# A minibinder against the hsr-9 BRCT domain

The surface covered by the binder lies on the BRCT domain of Caenorhabditis elegans hsr-9, where a helical face rich in leucine and alanine meets a set of loops and several positively charged side chains. The starting design, an 83-residue minibinder, met this surface with its strand 4, the preceding loop and its helix 2. All structures and outcomes described here were predicted by computer, and none was measured.

Target sequence: IGKNIFTGKVFMLTSANRSNSASVPSMFKKKNLMNFITQNGGIVTEQLNSFQERYSNYEPLLISDTYYRTHKYLAALARGVPCVNNTWLQACGEQGKCVDYTDYVL

Starting binder: GRLEREFRRLVRVIKGRPGIEALEEKPDEAIFRVELAGETFTLIVAIDYPNEDVEITVDADNLMDRLDNIVDLLDELVAEANQ

The two are predicted to dock like this:
């Protein structure tokens, strides 16, 4: 019963997995996270301006596996968008609800 | 494919800006020195094959003090590349 737990939220996902010109496995599996979000009522955008335009009435969150360095992460910081560790999504899945993300802020 | 085309578009846009010097260019990674507001920083553009994405990474001294200026530039470059 995880339906709708992310209703009203819009997400952008970024991974700071540097140095991956080869197929080194990343623990941040973007497609799986996107599917989990959308299956549970959330919206995922690849466009930073969507936070302020198309989805301006939604609560924005940036999901990352590590502390800053990517453009998306830095743009989220500059816009006051909370930057939350991807383990928060894991916790939501395990508990079947939208848990408070405060302790997962990067 | 699509990732390589996206990467090349972004690199072309970055190279076309005054104040940017290419330090290294590979088919899947490019490194630039950027002069902005009297200071420099390093910009790295790379294909993230596992996540099927092109990521832009910044290496800058005093990044938090320069955040808005750097983000404004990067937003502009990405918007131009997507046109």

Each round applied one or more substitutions to the baseline, meaning the best design up to that point, and was compared with it. Substitutions always refer to the binder.

## Helix 2 and the target's helical face

Round 1. With L67→I + L74→F, predicted binding dropped sharply. In helix 2, binder L67 had rested against target L74, L77 and A78, whereas isoleucine no longer reached L77. The phenylalanine still lay against target H71, as the leucine had, and binder T57 gained contact with target T70. Isoleucine branches close to the backbone and may have filled the hydrophobic patch less well, but the larger ring at 74 could also have been responsible.

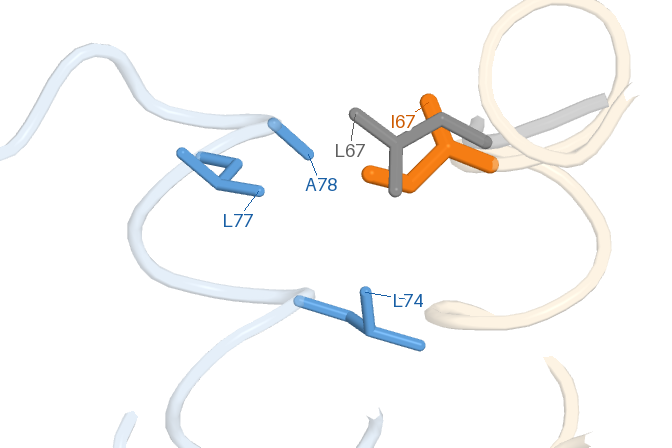
Binder L67→I beside target L74, L77 and A78, with the old side chain in gray, the new one in orange and target residues in blue. Here and below, any dashes link polar atoms that lie close in one sampled model; a bond that most other predictions lack is treated as absent in the text.

Round 2. D75→E probably made a worse binder. The aspartate, in helix 2, had formed a hydrogen bond to target H71 and a salt bridge with target R79. Glutamate kept the salt bridge but lost the hydrogen bond, suggesting that the shorter acid had the right reach to serve histidine and arginine together.

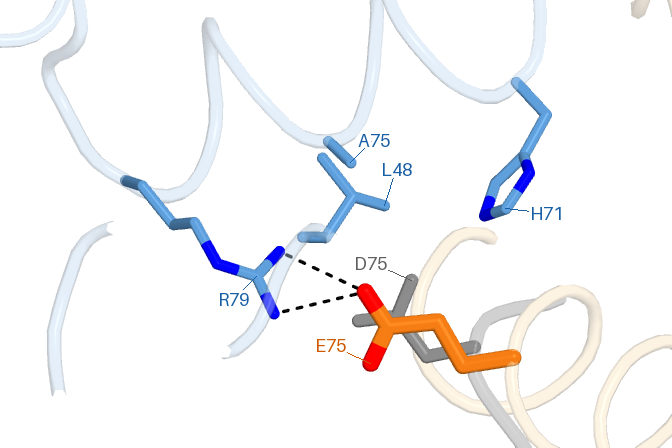
Binder D75→E with target L48, H71, A75 and R79.

Round 3. Against the baseline, L63→I + L74→Y was predicted to be much weaker. Both positions lie in helix 2, where binder L63 had touched target Y68 and L74, and binder L74 had touched target H71. The variant could not be placed reliably on the target, so its contacts were unknown. As in round 1, a beta-branched residue arrived together with an aromatic ring at 74, and their effects could not be separated.

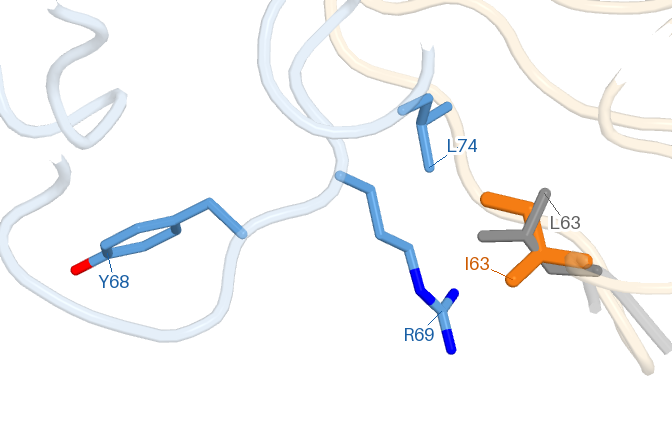
Binder L63→I with target Y68, R69 and L74.

## Strand 4 and the loop before it

Round 4. For D53→V, the prediction was that binding worsened greatly. From strand 4, the aspartate had formed salt bridges with target K30 and K72, despite the like charge of target E46 nearby. Valine only grazed K30. Binder E55 gained contact with target T70 but lost its hydrogen bond to target T14, binder N51 lost its bond to the target K30 backbone, and binder V78 left target H71. Removing the charge between the lysines seems to have loosened the wider interface.

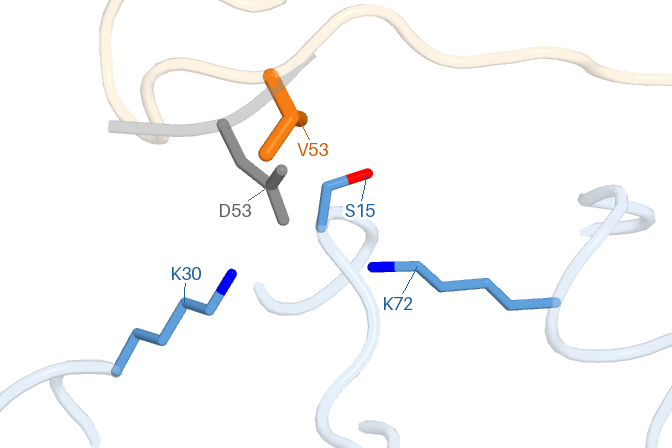
Binder D53→V with target S15, K30 and K72.

Round 5. Given N51→K, modelled binding fell steeply. This loop asparagine had hydrogen-bonded to the backbone of target F28 and K30 while lying against K30. With lysine, no dependable bound arrangement emerged. A long, positive side chain plausibly fitted poorly beside a target lysine, where a compact amide had been able to reach the backbone.

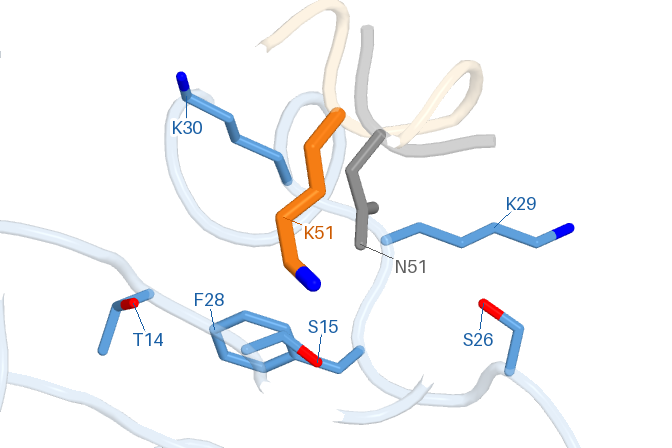
Binder N51→K with target T14, S15, S26, F28, K29 and K30.

## Helix 1, helix 2 and the central strand contacts

Round 6. R2→Y probably gave a better binder. Neither residue at this helix 1 position made lasting contact with the target. Elsewhere, binder D59 gained a salt bridge with target R69, and binder N51 lost its hydrogen bond to the target K30 backbone. These shifts did not clearly explain the gain, which may have been indirect. R2→Y was carried into the baseline.

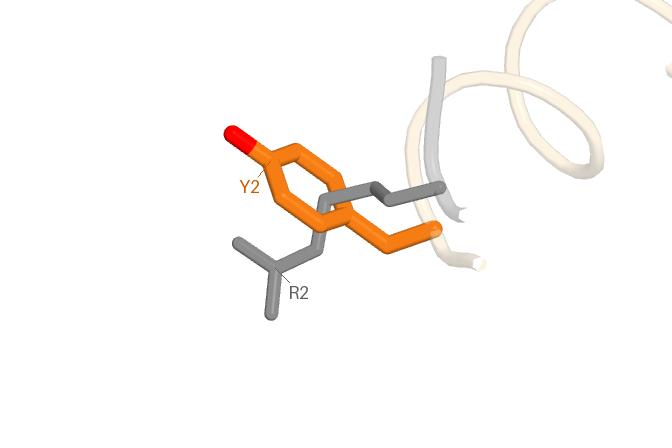
Binder R2→Y, with no target residue near enough to draw.

Round 7. Compared with the new baseline, T57→I + D68→Y was predicted to be stronger. In strand 4, T57 had lain against target R69 and T70; isoleucine instead met target A16, which binder E55 now touched too. In helix 2, D68 had only brushed target A78, while tyrosine settled against it. Both substitutions offered more nonpolar surface to an alanine, a plausible source of the gain, though neither was tested alone. Both were carried forward.

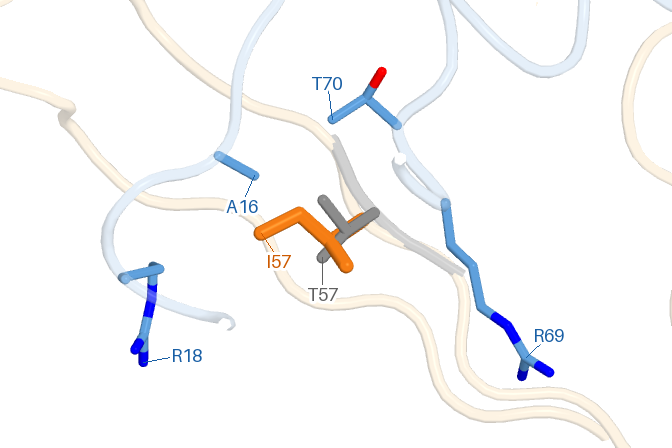
Binder T57→I with target A16, R18, R69 and T70.

Round 8. With D65→E, computed binding held steady. This helix 2 position had no persistent target contact with either acid, so the extra length apparently mattered little. The baseline was kept.

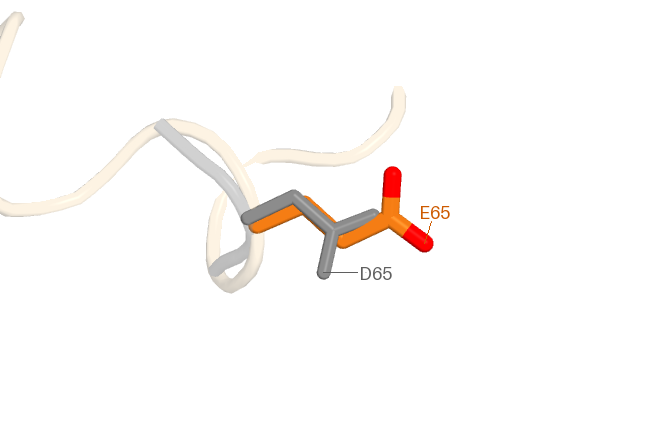
Binder D65→E, with no target residue close enough to show.

Round 9. Predicted binding stayed level given P27→S + D72→S. Position 27, in a loop, and position 72, in helix 2, did not engage the target before or after. Neither substitution was kept.

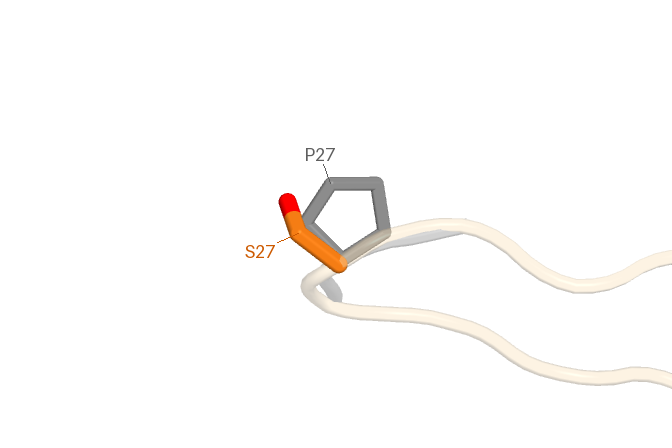
Binder P27→S, with no target residue within drawing range.

Round 10. V58→R probably made a far worse binder. The valine in strand 4 had shared a backbone-to-backbone hydrogen bond with target R69 and placed its side chain against target L74. The arginine variant had no trustworthy docked structure. A long, charged side chain likely could not occupy this hydrophobic spot, close to a target arginine, without disturbing the backbone pairing.

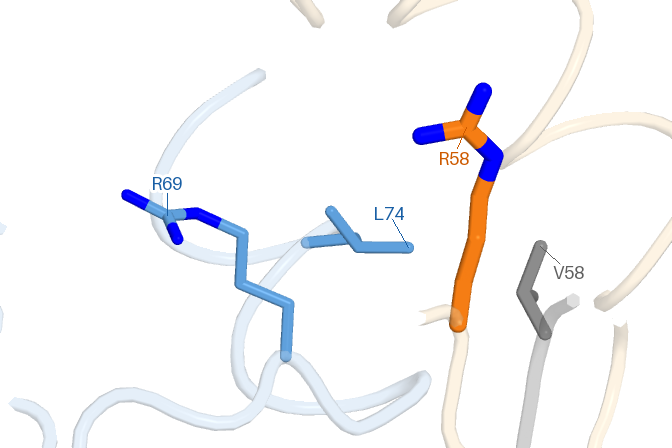
Binder V58→R with target R69 and L74.

Round 11. Relative to the baseline, D53→Q + D75→S was modelled as much weaker. Glutamine in strand 4 replaced the salt bridges to target K30 and K72 with a hydrogen bond to K30. Serine in helix 2 still bonded to target H71 but lost the salt bridge with target R79. Neutral hydrogen bonds appeared to be poor replacements for charge pairs. That agreed with round 4, although each substitution's share was unknown.

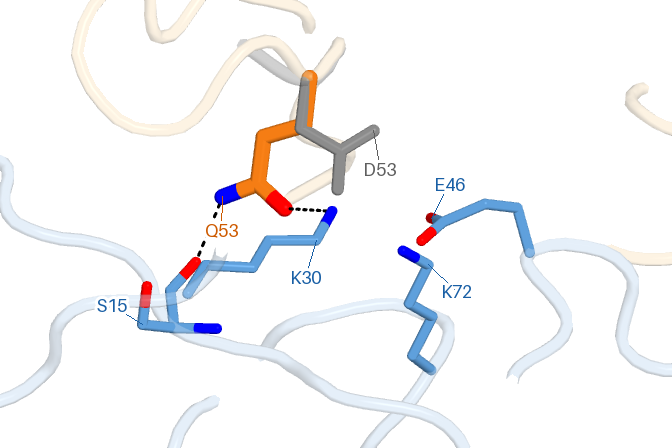
Binder D53→Q with target S15, K30, E46 and K72.

## Helix 1, the loops and strands 3 and 4

Round 12. For I14→F, the prediction was that binding held. Neither side chain in helix 1 kept contact with the target. Binder N51 regained its hydrogen bond to the target K30 backbone, and binder E55 exchanged contact with target A16 for a hydrogen bond to target T14 and a salt bridge with target K72. These extra polar contacts brought no evident benefit, and the baseline stood.

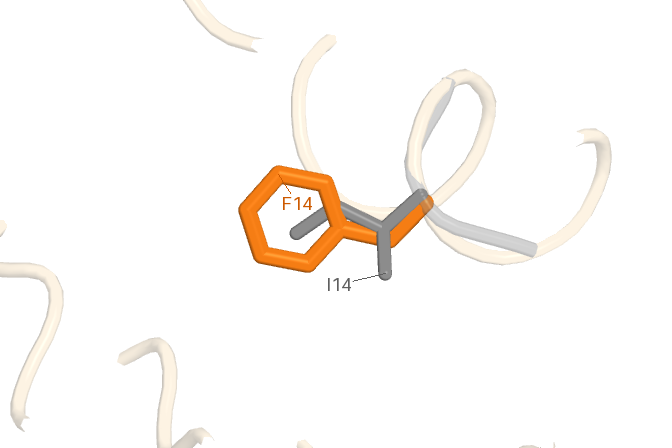
Binder I14→F, with no target residue near enough to appear.

Round 13. Given D59→E + N69→G, expected binding stayed about the same. In this baseline, D59 of strand 4 only skimmed target R69, and glutamate made no regular contact. Binder position 69, in helix 2, had no steady target partner as either residue. There was apparently little to lose, and the pair was not adopted.

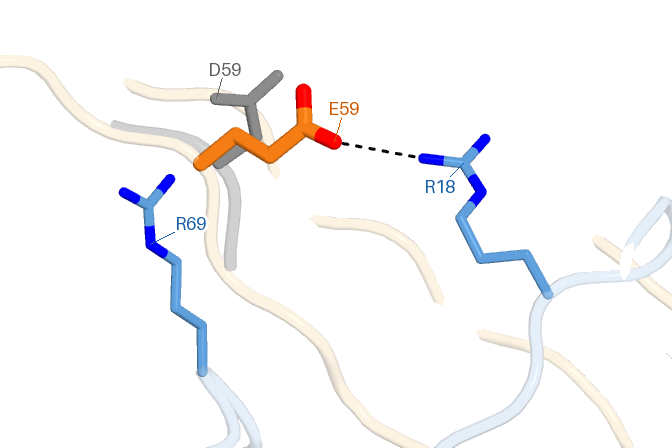
Binder D59→E with target R18 and R69.

Round 14. P18→G + L43→A was probably a neutral change. Neither the loop position 18 nor the strand 3 position 43 engaged the target in either form. Binder E52 gained packing and a salt bridge with target K31, binder E55 traded target A16 for a hydrogen bond to target T14, and binder I56 lost its packing against target H71. The gains and losses may have offset each other. The baseline remained.

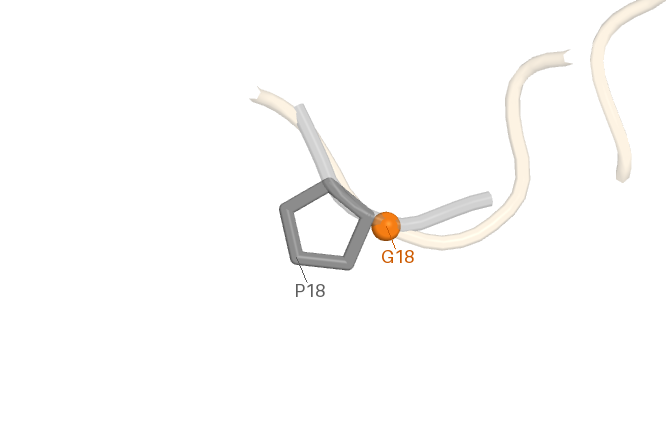
Binder P18→G, with no target residue close enough to draw.

Round 15. Against the baseline, R8→E + P27→S was predicted to be equivalent. The helix 1 and loop positions lacked stable target contacts before and after, which may be why even a charge reversal was tolerated. Neither substitution was retained.

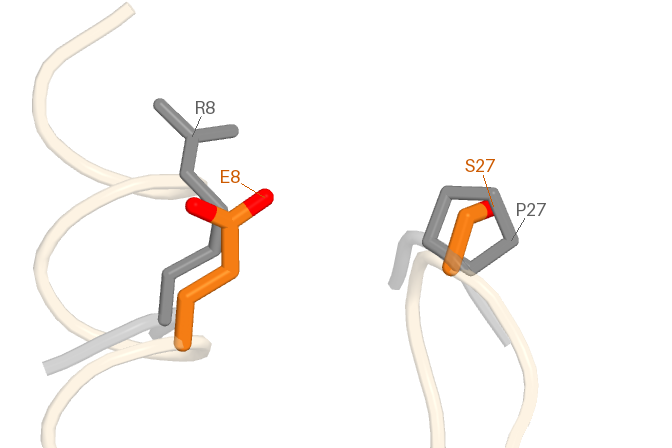
Binder R8→E + P27→S, with no target residue near enough to show.

Round 16. With P27→S alone, modelled binding held. The loop residue again found no lasting partner on the target, consistent with rounds 9 and 15, and the baseline was unchanged.

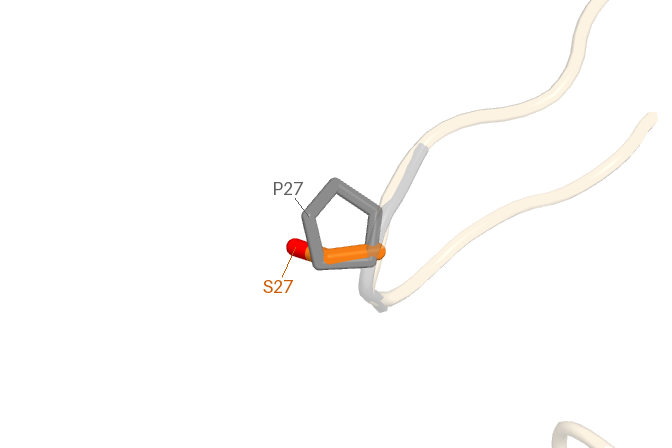
Binder P27→S, with no target residue close enough to include.

## The interface as a whole

The best design came from round 7 and carried R2→Y + T57→I + D68→Y. It was predicted to bind far better than the start, and its interface was modelled with confidence. In that model, binder E29 of strand 2 also formed a salt bridge with target R18, and binder N51 hydrogen-bonded to target S15.

Final binder: GYLEREFRRLVRVIKGRPGIEALEEKPDEAIFRVELAGETFTLIVAIDYPNEDVEIIVDADNLMDRLYNIVDLLDELVAEANQ

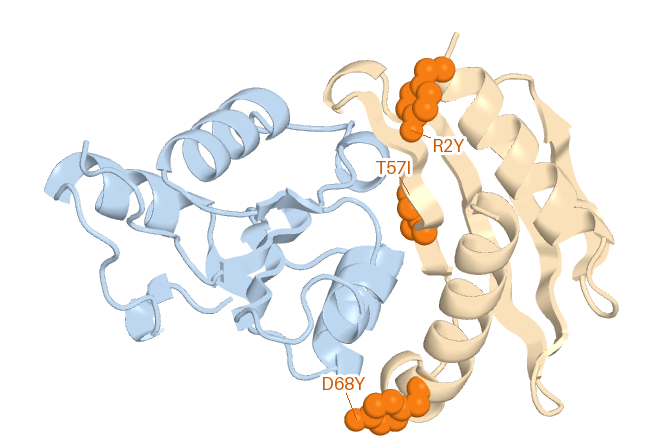
The whole final complex, with the target in pale blue, the binder in pale orange and side chains that differ from the start as orange spheres.

The predictions favored a strand paired to the target backbone, binder I56 with target H71 and binder V58 with target R69, with a compact hydrophobic side chain at 58. Beside it, binder L63, M64, L67 and V71 covered the nonpolar patch of target L74, A75, L77 and A78, while binder L74 and V78 lay against target H71. Isoleucine at binder 57 and tyrosine at binder 68, facing target A16 and A78, were favored as a pair.

Around this core, the predictions favored aspartate at binder 53 for target K30 and K72, aspartate at binder 75 for target H71 and R79, and asparagine at binder 51. They argued against positive side chains at 51 or 58, a neutral residue at 53, a longer acid at 75, and isoleucine at 63 or 67 combined with an aromatic at 74. Positions without steady target contact mostly tolerated change, with tyrosine at binder 2 standing out as an unexplained predicted gain.